# Design review: a helical minibinder against a DUF4937 domain

This site on the DUF4937 domain-containing protein from Bacillaceae posed a mixed chemical problem. Its strands and a neighbouring helical stretch presented aromatic and aliphatic side chains, interspersed with charged groups and exposed backbone. A binder had to cover the nonpolar surface without leaving polar atoms cut off from both water and a partner.

Target sequence: MIIKKVICHVKDGMDQTFSTGQERWADLRECKGFIAQYGGWSKDNVANIIAFWNDYQSYDNFNNLDHDLIYKRTNQKESIESINVRVEDINVRDSMYGIFINLQQSG

Starting minibinder, 90 residues: MTKKEKFDLLEEALDKGFKEKDPKEREKALEKFIKIAEEFGVLAIGYYSLDFIIEQLDKNDPRYKTFKKILKKLKKKLKKVYEKEEKENQ

This is the structural model for those sequences.
């Protein structure tokens, strides 16, 4: 399982622009191998986002093909002062999230 | 229940736990978060999401102690699932 951790420092007075841009990431939920994404504000102008991907290939395909198209349309780059991204590959047993993925596909 | 609906329920419980100012209601929301993560077979997602939240908290934040307590519960449940699956996959 790939875990993407993002800490974003948003420019003073641009938190609404950033938040509106985040709504356009809703299409992310339809990307192959996407599991989940959660976000919130840890303090004023500091946004924290964590995303989960099934495997590195799914994350890499998204990152190379879809990410920049969505990001450009969000206009979030103008609101961002700085961004820190960490990507971790965690060995999660397939039966745990494999069971969840199978239920979603069959429903 | 769709994938979206399941993850929305999980997010809602986590968000309520994060925003709740009453310590007793905060713990109830996070216990519900554990129950949802367990029911949907996504304890690992629950664990790493909460761990990331705790990493961003000041240790003096009034929420810190409750979140650490819930993280320990998640870790214990997650270990039990891994151990059970190792035995089944021998």
């Amino acid at each position: 399982m790939i875990i993407k951790k993002v800490i974003c420092h948003v420019k003073d007075g641009m938190d609404q622009t950033f938040s509106t841009g985040q709504e356009r990431w809703a299409d992310l939920r339809e990307c192959k191998g996407f599991i989940a994404q959660y976000g919130g504000w840890s303090k004023d102008n500091v946004a924290n986002i964590i995303a989960f991907w099934n495997d590195y290939q799914s994350y890499d395909n998204f990152n190379n093909l879809d990410h920049d198209l969505i990001y450009k349309r969000t206009n979030q780059k103008e609101s961002i002062e700085s961004i820190n991204v960490r990507v971790e590959d965690i060995n999660v047993r397939d039966s745990m999230y494999g069971i969840f993925i199978n239920l979603q596909q069959s429903g | 229940m769709t994938k979206k609906e399941k993850f929305d329920l999980l997010e809602e419980a986590l968000d309520k736990g994060f925003k709740e100012k009453d310590p007793k209601e905060r713990e109830k929301a996070l216990e519900k978060f554990i129950k949802i993560a367990e029911e949907f077979g996504v304890l690992a997602i629950g664990y790493y999401s909460l761990d990331f939240i705790i990493e961003q908290l000041d240790k003096n934040d009034p929420r810190y102690k409750t979140f650490k307590k819930i993280l320990k519960k998640l870790k214990k449940k997650l270990k039990k699932v891994y151990e059970k699956e190792e035995k089944e996959n021998q």

All structures and binding effects described here came from computation, not measurement. Each round applied one or more swaps to the parent, meaning the best design up to that point. Residues belong to the binder unless marked as the target's.

## Helix 2 and the contacts along the target's strands

Round 1 made the swap F40->R in helix 2, where phenylalanine had only grazed target F100. The variant matched the parent in predicted binding and was not kept. Arginine found no lasting partner, while the binder shifted to bring K4 against target R29 and F7 against target Y38. The original ring apparently contributed little.

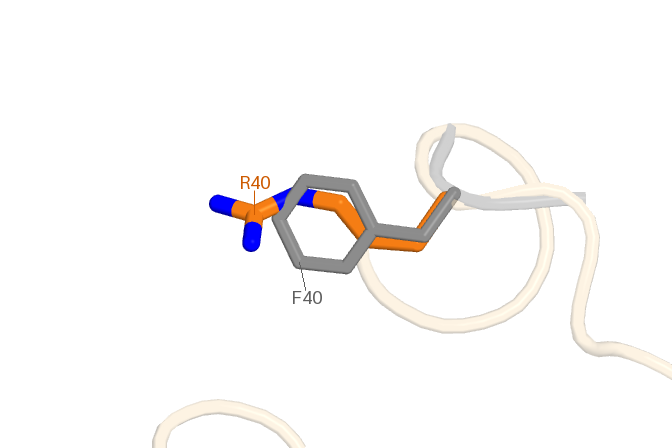
F40->R with the old binder laid onto the new pose, old side chain gray and new orange; target residues are blue in close-ups, though none is near enough here. The close-ups each come from a single predicted structure, whose polar contacts are dashed; some don't hold up in repeat predictions, and the text doesn't count them.

Round 2 tried Y48->R/E86->M. Y48 in helix 3 had rested against target M1, I3, F52 and I90, while E86 in helix 4 brushed target R93. The computed outcome was no real change in binding, and the parent stayed. In a shifted pose, R48 retained target F52 and formed a salt bridge with target E88, while M86 had no regular contact. The charge pair may have offset the lost packing.

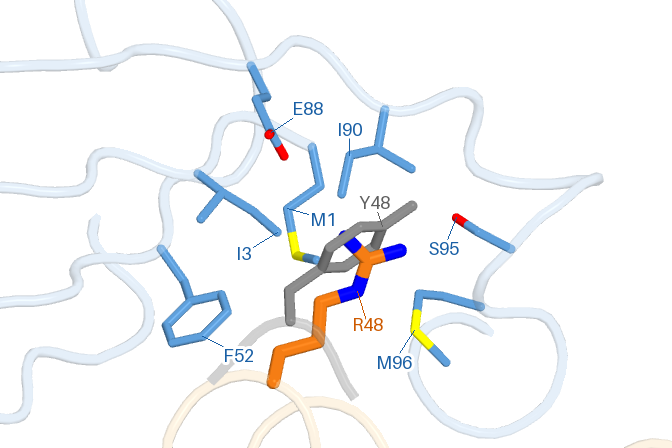
Y48->R among target M1, I3, F52, E88 and I90.

Round 3 combined F7->K/I45->F. F7 in helix 1 had touched target I35, A36 and F100, and I45 in helix 3 met target F52. With both swaps in place, predicted engagement was worse than the parent's, so they were dropped. No reliable pose emerged. Either a charge in a nonpolar patch or crowding by the larger ring could have been responsible.

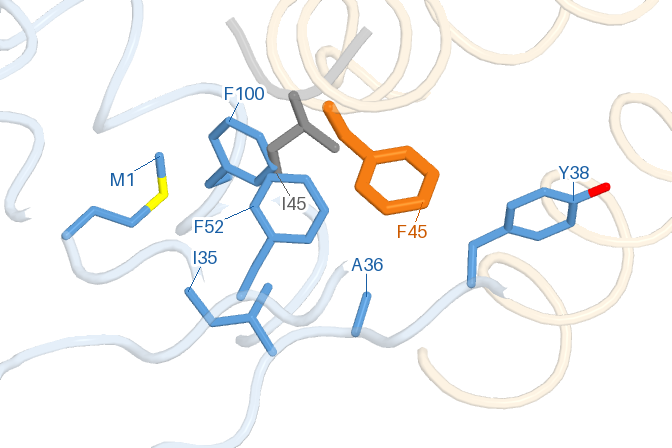
I45->F near target M1, I35, Y38, F52 and F100.

Round 4 introduced F52->Q in helix 3, replacing a ring that lay across target K5, I7, N48, I49 and I50. Following this swap, the target was expected to be bound far worse, and the parent was retained. The variant could not be placed with confidence. Flexible, polar glutamine was probably a poor substitute for a flat hydrophobic face over these strands.

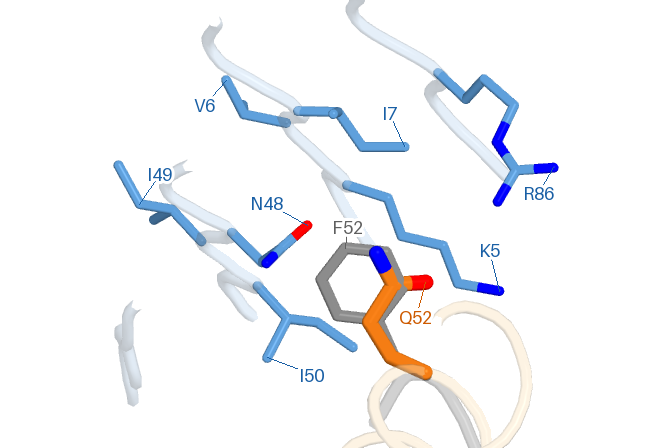
F52->Q laid onto the parent's pose, beside target K5, I7, N48, I49 and I50.

Round 5 paired F52->Y/E55->Q, altering that same ring and the glutamate that formed a salt bridge with target R86. The pair weakened modelled binding and was discarded. The resulting pose was uncertain. An awkwardly buried hydroxyl, the missing negative charge, or both might have explained the loss.

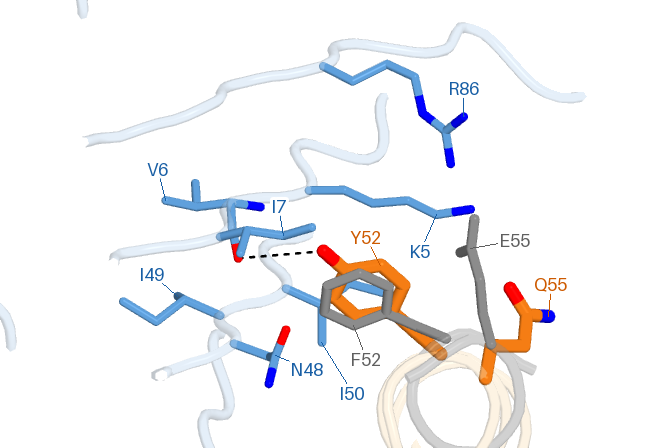
F52->Y/E55->Q with target K5, I7, N48, I50 and R86.

Round 6 changed only the partner of target R86, through E55->Y. This binder underperformed the parent in predicted binding and was set aside. It yielded no dependable geometry, but both replacements at position 55 had removed a carboxylate, suggesting that negative charge was useful beside target R86 and K5.

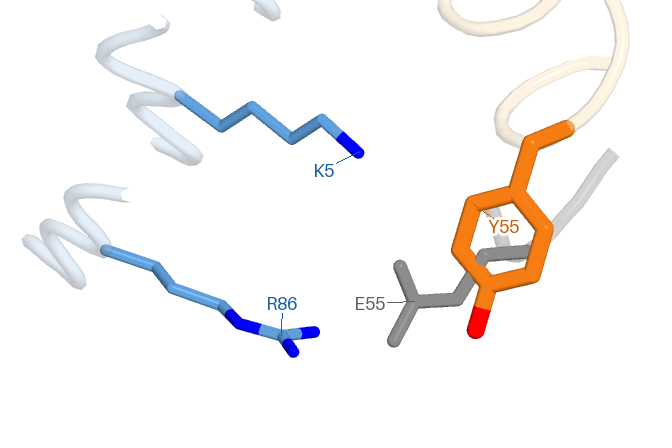
E55->Y beside target K5 and R86.

Round 7 made G41->S at a loop position in marginal contact with target Y97. The outcome was essentially unchanged computed binding, so glycine stayed. Serine only skimmed target I99, consistent with a peripheral position that had room for a small side chain but little use for it.

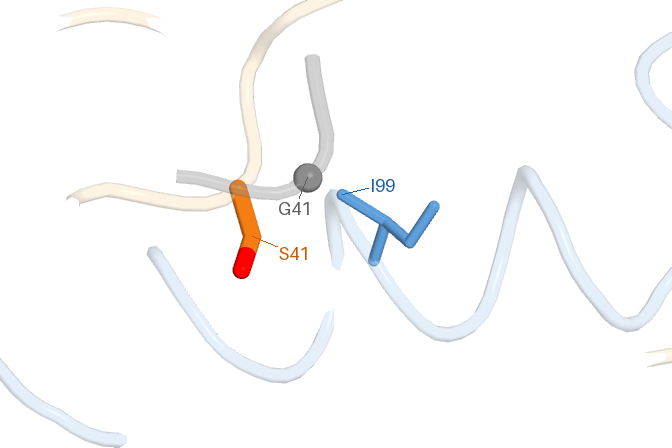
G41->S next to target I99.

Round 8 applied Y48->V/F52->M, replacing the ring over target M1, I3, F52 and I90 and the ring over target K5, I7 and N48 to I50. With these in place, the target was predicted to be engaged far worse than by the parent, and neither was kept. No trustworthy pose resulted. Losing both aromatic faces plausibly left the strands poorly covered, although their separate costs were unresolved.

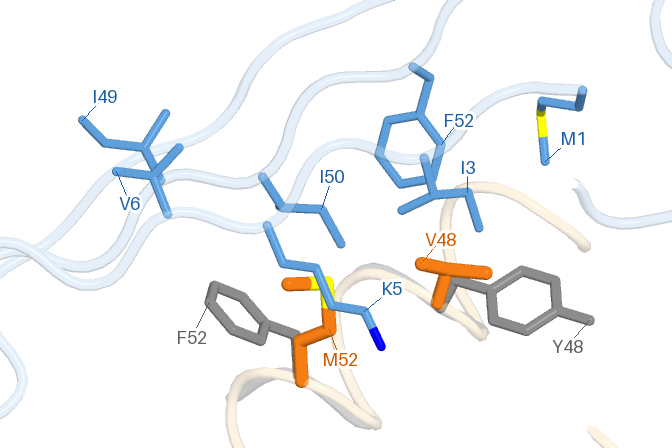
Y48->V/F52->M laid onto the parent's pose, with target M1, I3, K5, I50 and F52.

## The target's helical flank and the adjoining strands

Round 9 tested K75->L in helix 4, where lysine had no persistent contact with the target. Following the swap, the target was expected to be bound better, and this variant became the parent. Leucine lightly touched target I99, F100 and L103. The binder also shifted, bringing L10 onto target Y38, F18 onto target G40 and Y47 onto target M96. Replacing a charge beside this hydrophobic flank may have helped the whole binder settle, since leucine's own contacts were slight.

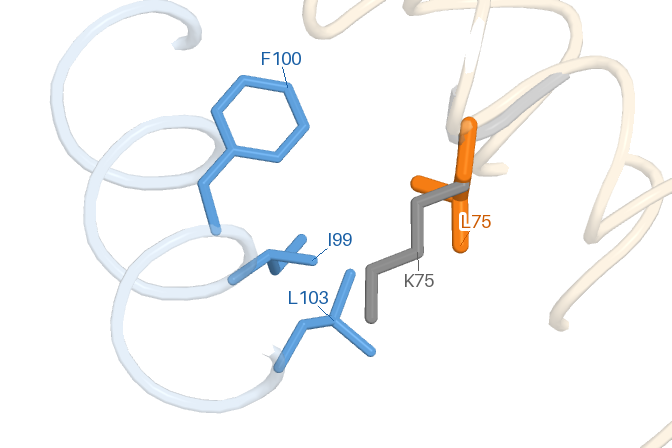
K75->L with the old binder laid onto the new pose, near target I99, F100 and L103.

Round 10 brought I45->Q/Y48->I. In the new parent, I45 touched target M1 and F52, while Y48 covered target M1, I3, F52, I90 and M96 and hydrogen-bonded to target S95. The swaps weakened predicted binding and were not adopted. Q45 kept the same neighbours, but I48 reached only target I3, F52 and V92 and lacked the hydrogen bond. Reduced reach at 48 or added polarity at 45 could each have contributed.

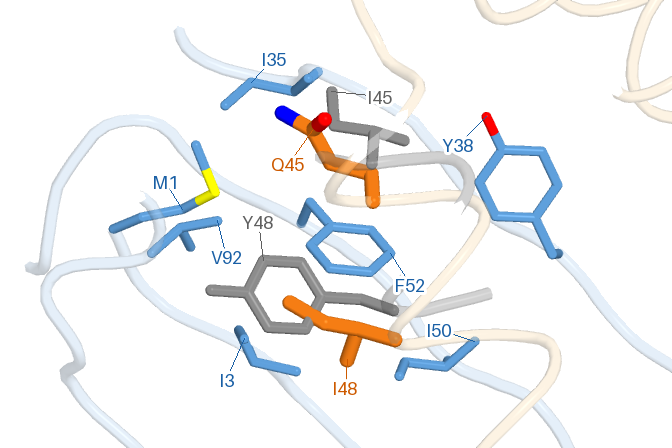
I45->Q/Y48->I among target M1, I3, Y38, F52 and V92.

Round 11 made F18->Q in helix 1, where the ring had leaned on target G40 and W41. The resulting binder outperformed the parent in modelled binding and replaced it. Glutamine hydrogen-bonded to the backbone of target G39, and Y82 gained contact with target Y97. This stretch of exposed backbone may have suited a less bulky, less hydrophobic neighbour, whether or not the hydrogen bond itself mattered.

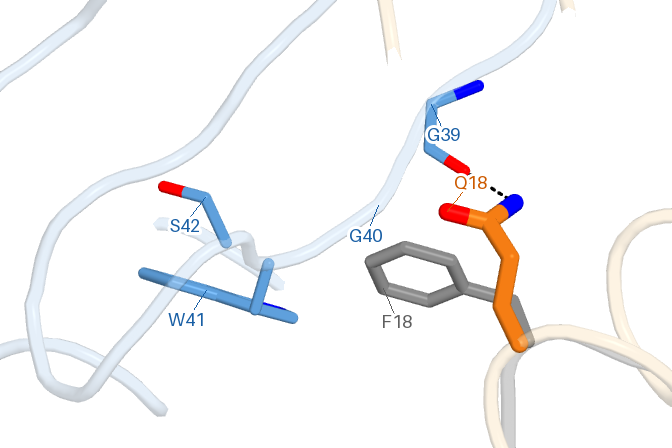
F18->Q alongside target G39, G40, W41 and S42.

Round 12 used L78->A to shorten a helix 4 residue lying against target M96 and F100. The predicted outcome was no appreciable change in binding, and leucine remained. Alanine still reached target F100, which suggested that the extra bulk was dispensable in this parent.

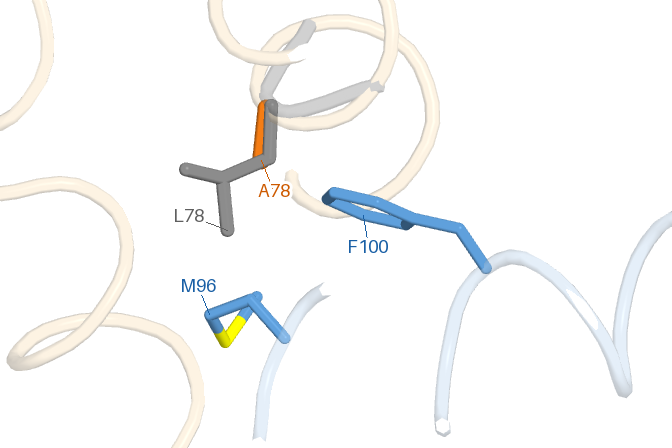
L78->A facing target M96 and F100.

Round 13 tried I45->L at the isoleucine contacting target F52. With leucine in place, computed engagement was about as good as the parent's, and the swap was not carried on. L45 touched both target M1 and F52. The position seemed to accept either branching pattern in a nonpolar side chain of this size.

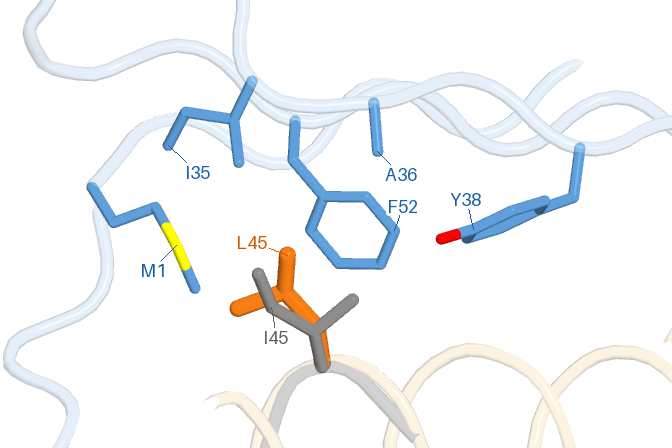
I45->L with target M1, I35, A36, Y38 and F52.

Round 14 combined E11->G/K79->M. E11 in helix 1 had formed a salt bridge with target R29 and touched target Y38, while K79 in helix 4 lay against target F100. Following these swaps, the target was predicted to be bound better, and both entered the parent.

Methionine spread across target M96, Y97 and F100, whereas glycine hardly reached target Y38. K4 gained a salt bridge with target E30, and backbone hydrogen bonds linked F7 to target Y38 and Y82 to target R93. Meanwhile, R63 lost its bonds to the backbone of target W41 and S42, and L78 left target F100. Methionine's uncharged chain plausibly suited the flank, but removing the side chain at 11 may also have let helix 1 settle, so neither swap could be credited alone.

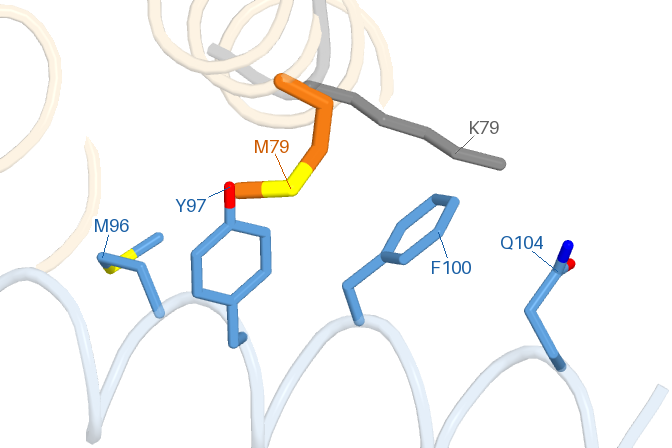
K79->M against target M96, Y97, F100 and Q104.

Round 15 made L75->H at the leucine that by then rested on target F100. The swap weakened computed binding, so leucine was kept. Histidine held no stable contact, and the salt bridge from K4 to target E30 disappeared. Like lysine before it, histidine was probably too polar for this patch.

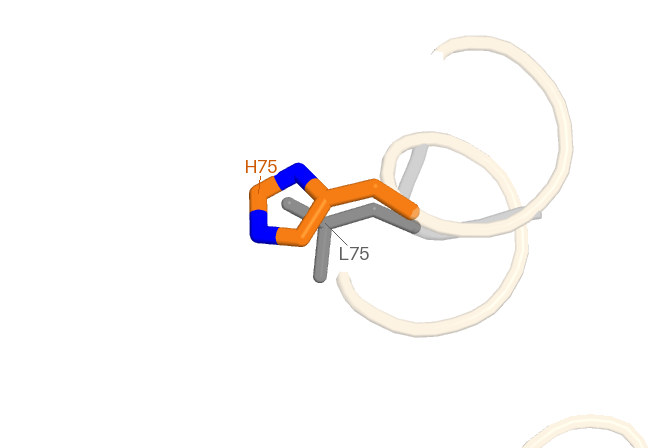
L75->H with the old binder laid onto the new pose and no target residue near enough to draw.

## Helix 3 and the rim of the interface

Round 16 introduced S49->I, where serine had made glancing contact with target Y38, I50 and F52. The variant was level with the parent in predicted binding and was not retained. Isoleucine fitted against target Y38 and F52, and R63 regained its bonds to the target backbone. However, L10 left target Y38, M79 left target M96, and L75 traded target F100 for target L103. The gains and losses appeared to cancel.

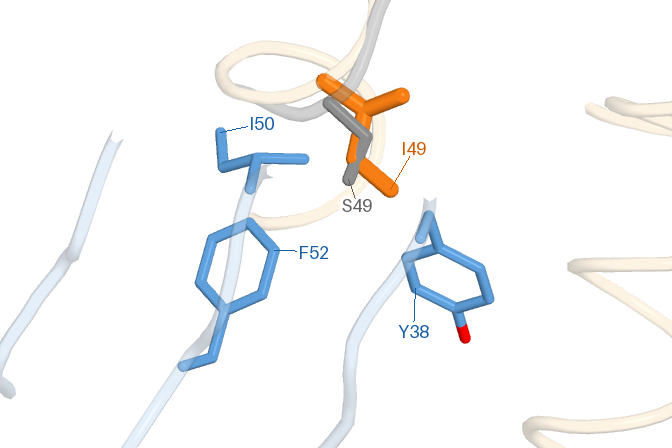
S49->I beside target Y38, I50 and F52.

Round 17 tested Y82->W. The tyrosine had lain against target R93, M96 and Y97, with a backbone hydrogen bond to target R93. The modelled outcome was no real change in binding, and tyrosine stayed. Tryptophan preserved those interactions and added target V92, suggesting that the smaller ring already covered the useful surface.

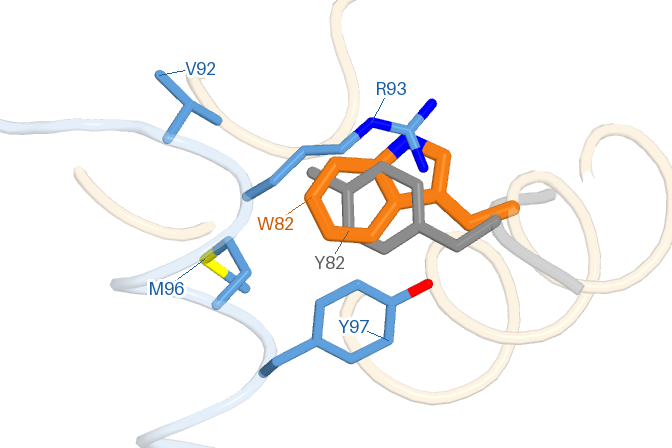
Y82->W among target V92, R93, M96 and Y97.

Round 18 paired Y48->E/D61->V. Y48 had contacted target M1, I3, F52, I90 and M96 and hydrogen-bonded to target S95, whereas loop residue D61 had no consistent target partner. With this pair in place, predicted engagement was far worse than the parent's, and both were rejected. The binder's placement was unresolved. A short carboxylate on a nonpolar surface near target E88 was the likelier cause, though an effect of valine on the loop could not be excluded.

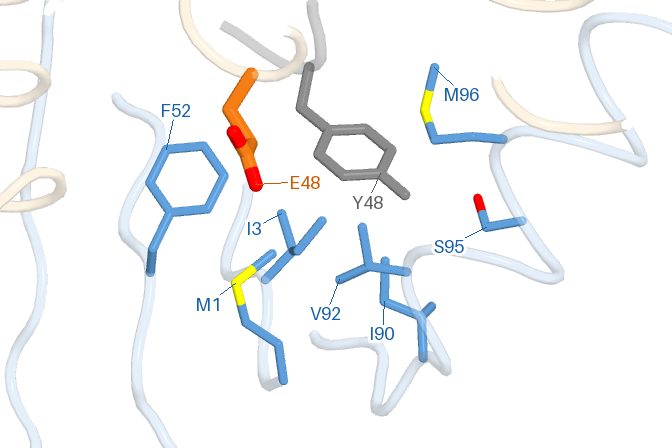
Y48->E laid onto the parent's pose, with target M1, I3, F52, I90, S95 and M96.

Round 19 made Q18->A, removing the amide bonded to the backbone of target G39. Following the swap, the target was expected to be bound about as well as by the parent, which was kept. Alanine made no sustained contact, K4 lost its salt bridge with target E30, and L10 and L14 left target Y38. The contacts did not explain why this cost so little. The result suggested that round 11 had owed more to removing phenylalanine than to adding a hydrogen bond.

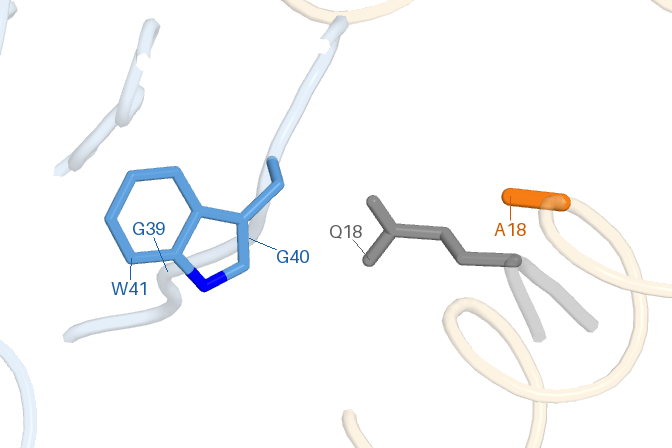
Q18->A near target G39, G40 and W41.

## The interface as a whole

The best design in the series was the round 14 variant, carrying E11->G/F18->Q/K75->L/K79->M. It ranked far above the start in predicted binding, and its interface was modelled with confidence.

Final sequence: MTKKEKFDLLGEALDKGQKEKDPKEREKALEKFIKIAEEFGVLAIGYYSLDFIIEQLDKNDPRYKTFKKILKKLLKKLMKVYEKEEKENQ

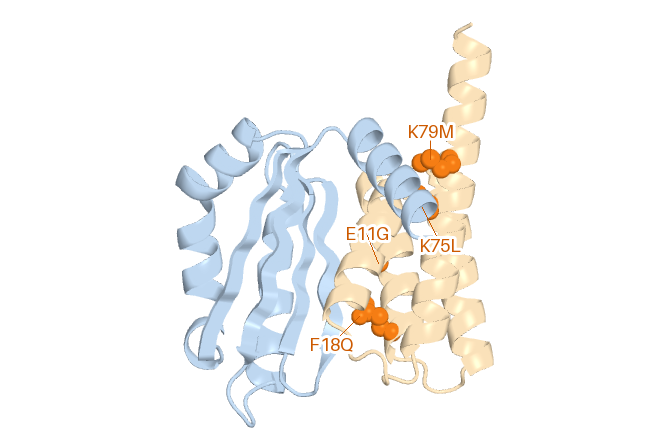
The whole final complex, with the target pale blue, the binder pale orange and the side chains that differ from the start as orange spheres.

Over the target's strands, the predictions favored phenylalanine at binder position 52, tyrosine at 48, isoleucine or leucine at 45, and glutamate at 55 opposite target R86. The clearest case was binder F52, since every variant that replaced it fared worse. Position 48 tolerated arginine, which could reach target E88, whereas variants with valine, isoleucine or glutamate fell behind. Each of those tests at 48 included a second swap.

Along the flank formed by target M96, Y97, I99 and F100, the predictions favored leucine at 75 and accepted either tyrosine or tryptophan at 82. Methionine at 79 was favored together with glycine at 11. In helix 1, the preferred design retained F7 against target I35 and A36, with K4 and D8 pairing with target E30 and R29 respectively. At 18, glutamine or alanine served in place of the aromatic ring.

The predictions argued against lysine or histidine at 75, glutamine at 52 and loss of the acid at 55, and less directly against lysine at 7 or an acid at 48. Extra bulk at 49 or 82 brought no computed benefit. Overall, they favored aromatic cover over the strands, nonpolar side chains against the helical flank, and complementary charges around the rim.